# Sequence changes in a minibinder against FlgC

The target was the flagellar basal-body rod protein FlgC from Pseudomonadota.

Target sequence: MSLFDTFRIAGTGLAAQGQRLNAVASNLANAESAAAPGAEPYKAKHVLFETAPVEGTAGAGVKVKEVKEDTSPARKVHDPKHPMADTDGYVSMPNVDPVEEMVNMISASRSYQLNAEVANTAKQLLQKTLSLGS

Starting binder sequence: DHAFLNFLRDNPEYMKAFAKGLRILLKKFPKNKDLTKFLKKNYPELYDAFVEIGDAVGVDNIDAPGYFARLYAKLT

Predicted starting complex, target first:
């Protein structure tokens, strides 16, 4: 496997984990975004990965298969003083678990950093090889 | 090892989102003792990172991880 192949495969991991980080960040940013009465609140996003061949290599990378919305029911919170409370005093909140999302961010960041290290190492070695050849 | 906290420092939008999640968690655990127990059970890597911070500054307190998690949320 060439340095170019290694760089390209690691790049697919960077893109995939970057998408996961963005979804987790969106979920956390919207975790307390109450919906108006009768409206649907923000739905958590989940990224599904699949392996995919990298053209011109014998190796396989990863790509995002889809971004799924969580179909779990919205969380109902009794808070009659809340500006978005309905006539019964309930507020519709996103069904986002900040505990799980923070775990997912830690996990995705580690995978992202690993791919970044592999890609940077391959790039540096390639640059050194081209400099020596010139 | 502070690898994740360094990642957040280098990526401000993810740091903001993580800090918001942490602030939501802090509302459920007003005491550092309870937050420390929760982090140890459910977030061993984050717990370990805050233990390391405490060790680095010479704080050897069983509730220190909760204190540093709360301090981190305030500073970010």

All structures and binding effects described here were computed, not measured.

## F7D

Versus the baseline (the best design so far, initially the starting sequence), F7D was predicted to bind far worse. Phe7, in the binder's first helix, had packed against target Leu21, Ser109 and Gln113, whereas the mutant could not be placed reliably. A charged carboxylate was probably costly to bury beside the target leucine.

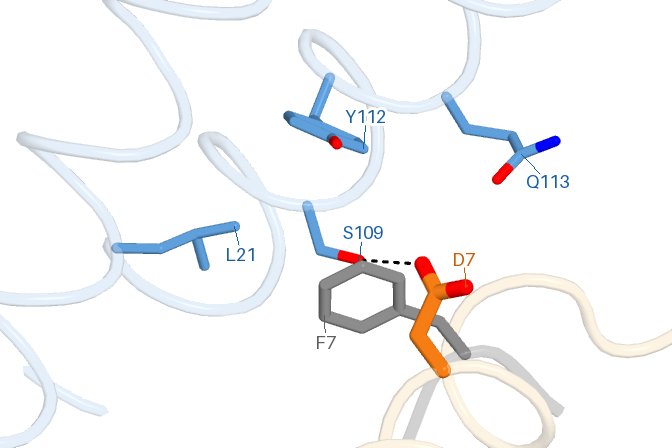
F7D, with the old side chain in gray, the new one in orange, and target Leu21, Ser109, Tyr112 and Gln113 in blue. Here and below, any dashes link polar atoms that lie close in one sampled model; the text goes by what most predictions agree on, which may be fewer bonds.

## F7Y, Y14F and L46I

Relative to the baseline, F7Y, Y14F and L46I together seemed to disfavor complex formation in the model. Binder Tyr7 added target Tyr112 to its contacts, and Ile46 reached target Met102, Val103 and Ile106. Removing the hydroxyl from binder Tyr14 eliminated a hydrogen bond to target Asn22. Broader packing thus brought no net benefit, although no single change could be blamed.

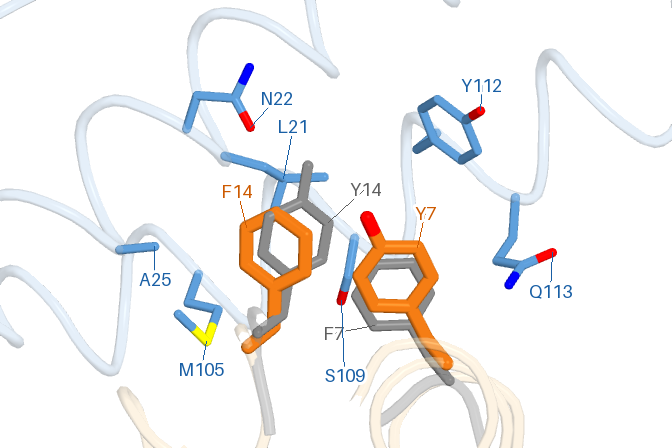
Y14F and F7Y near target Leu21, Asn22, Met105 and Tyr112.

## G21S

Against the same baseline, G21S sharply lowered predicted affinity. Binder Gly21, in the second helix, had only grazed target Leu28, Pro98 and Met102, and serine left no dependable binding mode. Lacking a side chain, glycine probably allowed a close approach that even a small substituent obstructed.

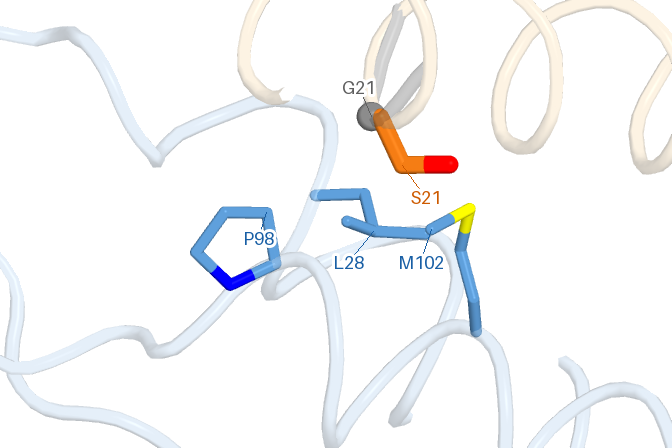
G21S beside target Leu28, Pro98 and Met102.

## G21W, L22F and N42M

In the G21W, L22F and N42M mutant, interaction was expected to be strongly disfavored. Binder Leu22 had rested on target Met102, and binder Asn42 had brushed target Val103, but no convincing complex emerged after the changes. Crowding by tryptophan at the former glycine was a plausible, though not isolated, cause.

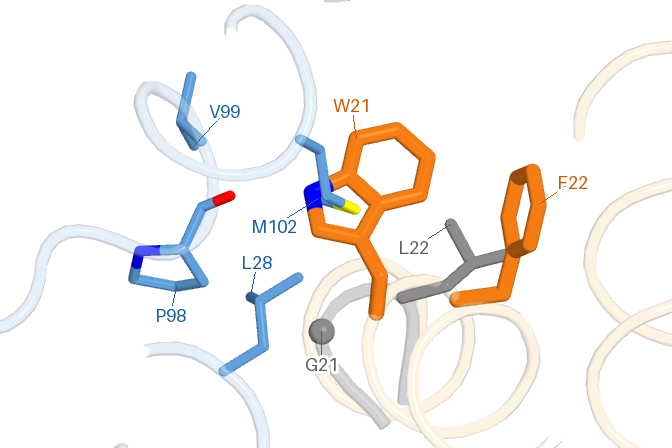
G21W and L22F overlaid on the baseline pose, with target Leu28, Pro98, Val99 and Met102.

## F7T

Binding was modelled for F7T, which weakened it. Binder Thr7 touched target Ser109 and hydrogen-bonded to its backbone, but no longer reached target Leu21 or Gln113. Binder Phe4 also lost its Ser109 contact. In this background, the new bond apparently did not offset the altered packing or threonine's poor suitability for a helix.

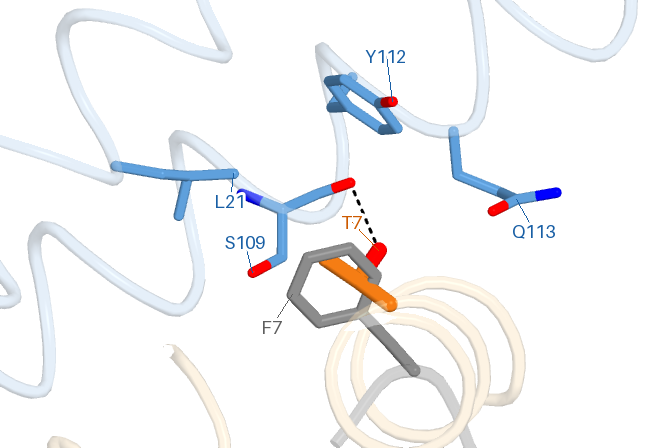
F7T with target Leu21, Ser109, Tyr112 and Gln113.

## F18T, L22F and L25F

Versus the baseline, the F18T, L22F and L25F mutant was predicted to bind far worse. All three original binder residues had contacted target Met102, with Phe18 also covering target Met105. The mutant had no well-defined placement, suggesting that redistributing bulk along the second helix spoiled the fit around these methionines.

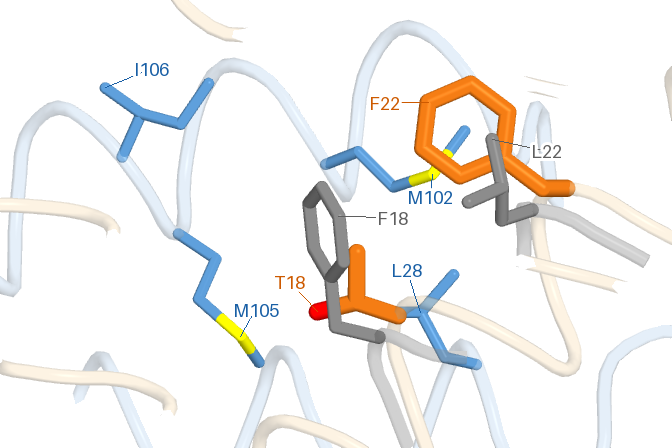
F18T and L22F near target Leu28, Met102, Met105 and Ile106.

## L8Q, A17V and N42H

Relative to the baseline, L8Q, A17V and N42H appeared to disfavor the modelled complex. Binder Val17 kept alanine's contacts with target Ala25 and Leu28, while Gln8 and His42 lost marginal contacts with target Met105 and Val103, respectively. Binder Phe4 and Phe7 also shed some packing, so the first helix may have been less well seated.

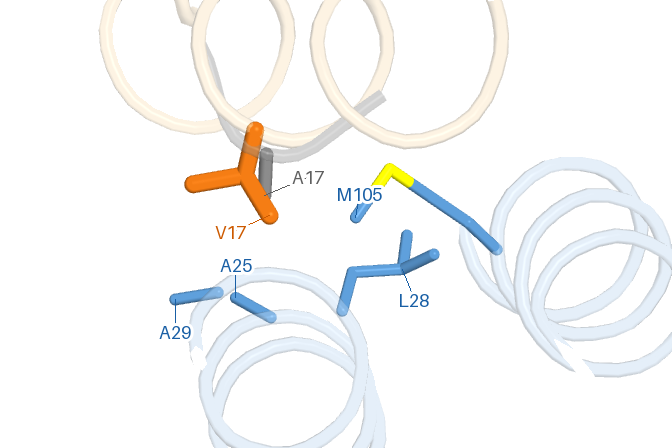
A17V beside target Ala25, Leu28, Ala29 and Met105.

## F18E, F38A and L46V

With the starting design still the baseline, F18E, F38A and L46V greatly lowered computed affinity. No reliable complex was obtained. Glutamate put a charge where binder Phe18 had met target Met102 and Met105, and alanine removed the binder Phe38 ring that had covered target Val99. Either could have undermined the hydrophobic interface.

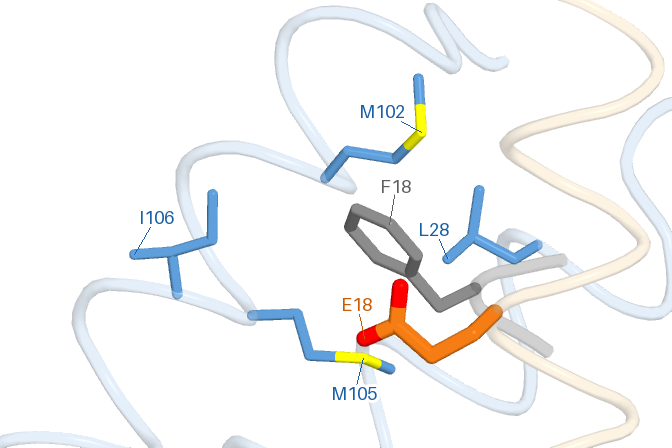
F18E superimposed on the baseline pose, with target Leu28, Met102, Met105 and Ile106.

## Y14W, A17M and E45D

With Y14W, A17M and E45D, interaction was predicted to be heavily disfavored. The binder's position became uncertain. Its Tyr14 and Ala17 had both fitted against target Ala25, where larger side chains may have clashed. Shortening binder Glu45 could also have strained its salt bridge to target Arg110.

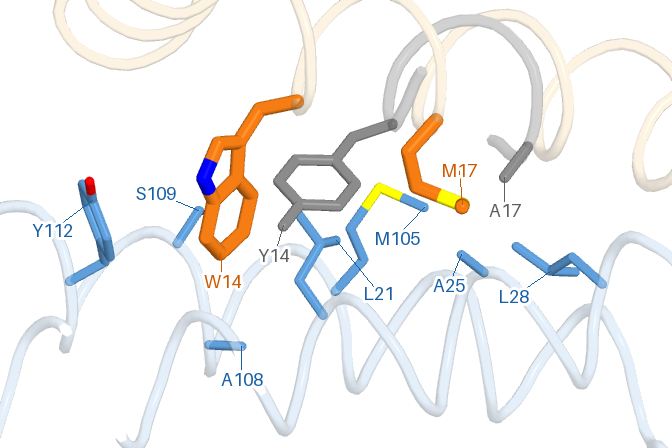
Y14W and A17M near target Leu21, Ala25, Leu28 and Met105.

## F18Q, G21Q and L25A

Binding was computed for F18Q, G21Q and L25A, which together hurt it. The binder adopted a different pose in which none of the new residues touched the target consistently. Losing the nonpolar side chains around target Met102 and enlarging the glycine probably made the original arrangement unfavorable.

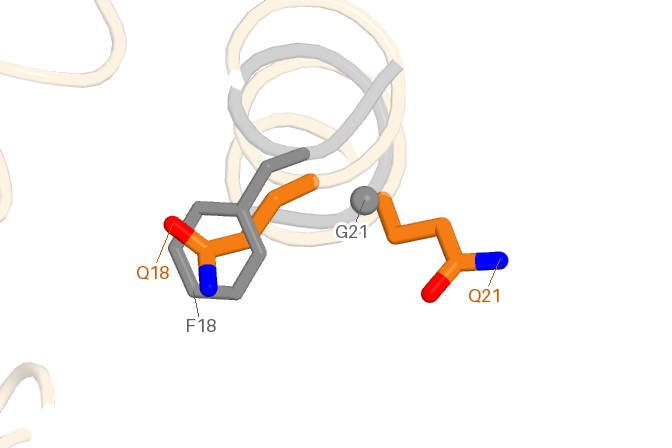
F18Q and G21Q, with the baseline binder overlaid on the mutant's pose and no target residue near enough to draw.

## F4W

Versus the baseline, F4W was predicted to bind better and was carried forward. Binder Phe4 had contacted target Met105, Ile106 and Ser109. Tryptophan retained Ile106, reached target Arg110 and made a backbone hydrogen bond to target Gln113. Binder Phe7, Leu8 and Tyr14 gained packing against target Tyr112, Met105 and Asn22, respectively, suggesting that the larger ring helped seat neighboring residues.

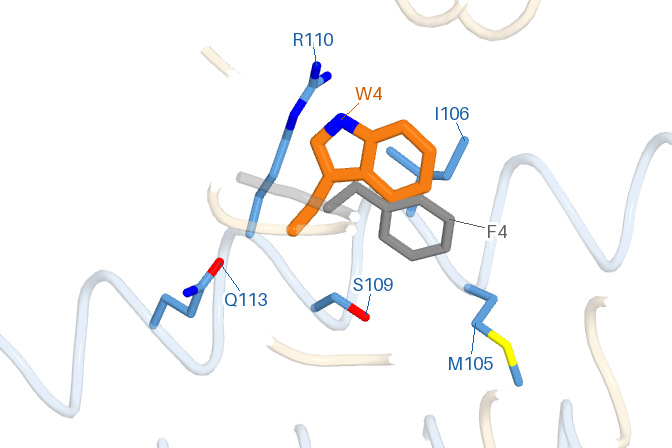
F4W with target Met105, Ile106, Ser109, Arg110 and Gln113.

## F7N

Relative to the new F4W baseline, F7N seemed to leave predicted complex formation about the same and was not retained. Binder Asn7 exchanged the ring's packing for a hydrogen bond to target Ser109, and the backbone bond of binder Trp4 moved there from target Gln113. These neutral polar contacts may have compensated, at least with tryptophan present.

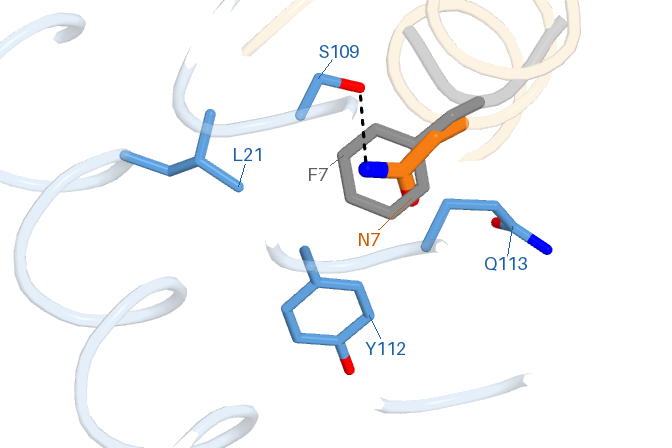
F7N near target Leu21, Ser109, Tyr112 and Gln113.

## L5Y

L5Y kept predicted affinity near the F4W baseline, which remained in place. Neither leucine nor tyrosine at binder position 5 made a persistent target contact. Backbone hydrogen bonds from binder Ala3 and Trp4 to target Gln113 disappeared without an evident penalty, suggesting that they contributed little.

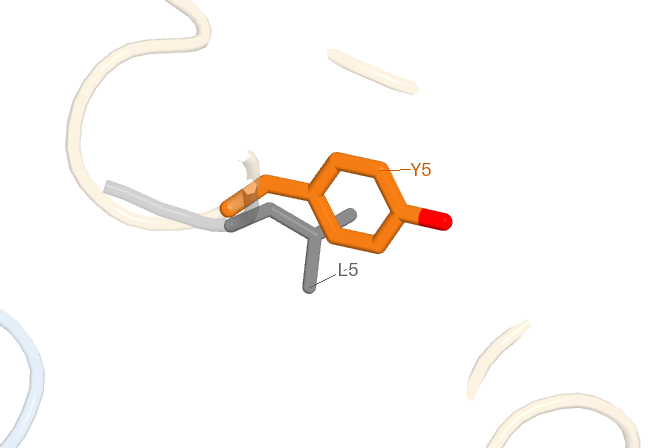
L5Y, with no target residue close enough to be shown.

## L25R

In the L25R mutant, interaction was expected to be strongly disfavored. Binder Leu25 had lain against target Val99 and Met102, and arginine yielded no trustworthy complex. Those nonpolar side chains presumably offered nothing to compensate for stripping water from a charged guanidinium group.

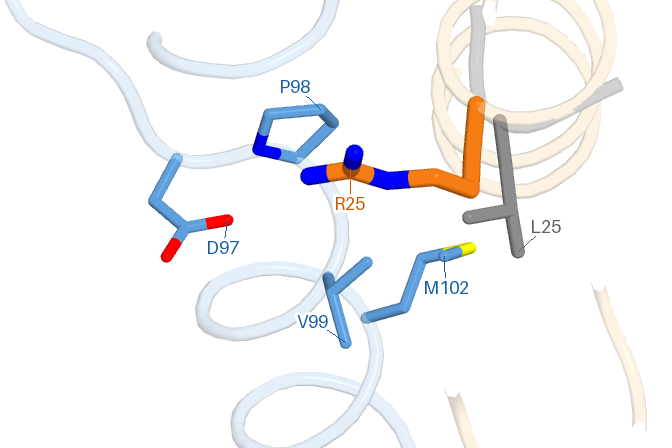
L25R beside target Asp97, Pro98, Val99 and Met102.

## Y14F

Binding was modelled for Y14F, which neither helped nor hurt appreciably and was not kept. Binder Phe14 lost both the hydrogen bond and the packing with target Asn22 but still covered target Leu21, Ala25 and Met105. The hydroxyl therefore appeared dispensable while the ring stayed in place.

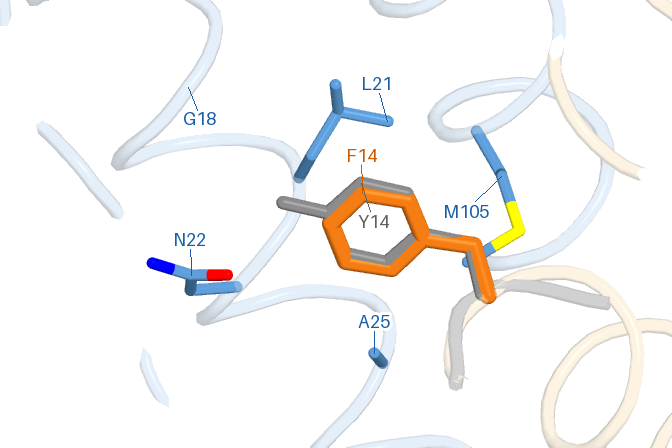
Y14F with target Gly18, Leu21, Asn22, Ala25 and Met105.

## W4F, L5Y and T36V

Versus the F4W baseline, the W4F, L5Y and T36V mutant was predicted to bind better and became the baseline. The restored binder Phe4 again met target Met105, Ile106 and Ser109, while binder Leu46 and Ala49 gained packing against Ile106. Neither Tyr5 nor Val36 of the binder touched the target steadily, so their direct contacts did not explain the gain. An indirect adjustment of the binder's helices was possible.

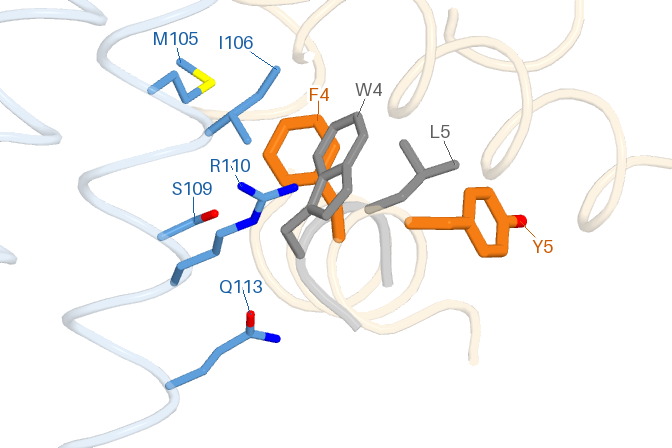
W4F and L5Y, shown with target Met105, Ile106, Ser109, Arg110 and Gln113.

## G21V

Against this new baseline, G21V sharply lowered computed affinity. Binder Val21 packed against target Pro98, Val99 and Met102, but binder Ala17 lost target Ala25, and binder Tyr14 hydrogen-bonded to the backbone of target Leu21 instead of to Asn22. Valine probably acted as a wedge, making local contacts while displacing the second helix.

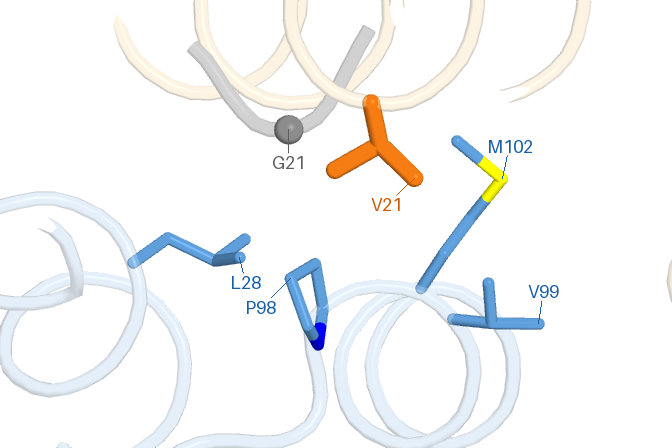
G21V beside target Leu28, Pro98, Val99 and Met102.

## F7L, K28L and L46I

Relative to the baseline, F7L, K28L and L46I left predicted complex formation essentially unaffected and were not adopted. Binder Leu7 kept target Leu21 and Ser109 but lost Gln113, and binder Leu28 made no lasting contact. Binder Ile46 retained target Met102 while trading Ile106 for Val99 and Val103. These alternative nonpolar contacts seemed roughly equivalent overall.

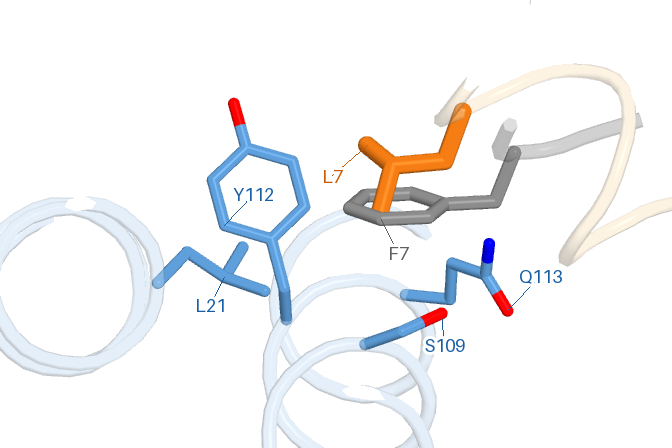
F7L near target Leu21, Ser109, Tyr112 and Gln113.

## F4M, Y14F and F18M

With F4M, Y14F and F18M, interaction was expected to be about the same, and the baseline stood. Binder Met4 retained target Ile106 and Ser109, Phe14 preserved the ring's packing, and Met18 still met target Met102 and Met105. Flexible, nonpolar methionine apparently substituted adequately for both phenylalanines in this combination.

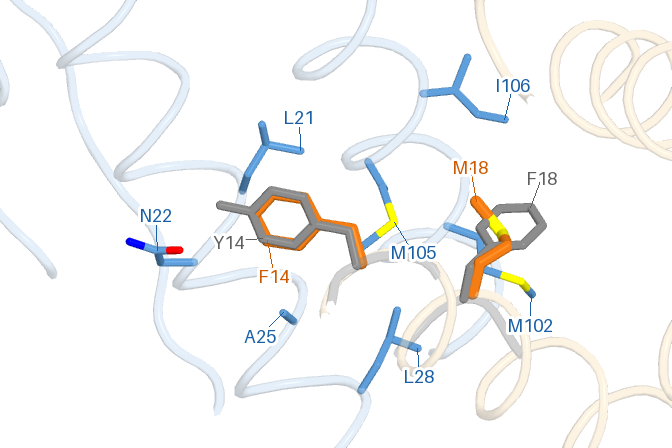
Y14F and F18M with target Leu21, Asn22, Ala25, Met102 and Met105.

## Final design: L5Y and T36V

The best design overall had the sequence: DHAFYNFLRDNPEYMKAFAKGLRILLKKFPKNKDLVKFLKKNYPELYDAFVEIGDAVGVDNIDAPGYFARLYAKLT

It was predicted to bind far better than the starting design. Because position 4 had reverted to phenylalanine, only L5Y and T36V remained. L5Y alone had been neutral in the Trp4 background and T36V was never tested alone, so their separate contributions were unresolved.

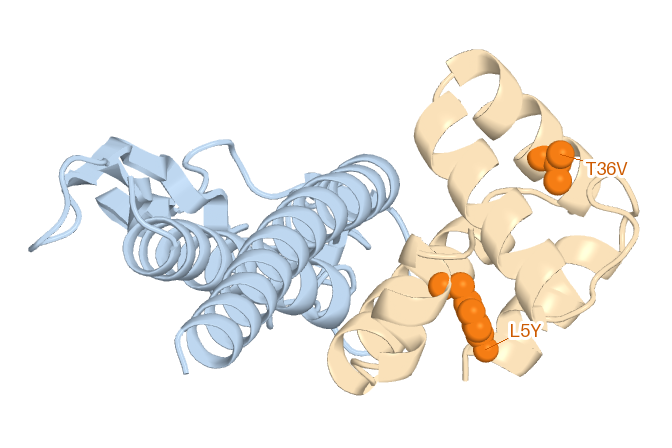
The final complex, with the target in pale blue, the binder in pale orange, and the L5Y and T36V side chains as orange spheres.

## What the predictions favored

The predictions favored a largely nonpolar binder face over target Leu21, Ala25, Val99, Met102, Met105 and Ile106. On the binder's second helix, this meant tyrosine or phenylalanine at position 14, a small alanine at 17, phenylalanine or methionine at 18, glycine at 21 and leucine at 25. Binder position 4 accommodated large hydrophobic residues, and 46 took leucine or, in one combination, isoleucine. Position 7 accepted phenylalanine and, in particular backgrounds, leucine or asparagine. Binder Lys20 and Lys27 supplied polar contacts to target Ala29 and Glu32 but were never varied.

The changes most clearly disfavored were a side chain at binder position 21, aspartate at 7 and arginine at 25. Polar residues at 18 and larger ones at 17 also accompanied weaker predicted binding, although they were tested only in combinations.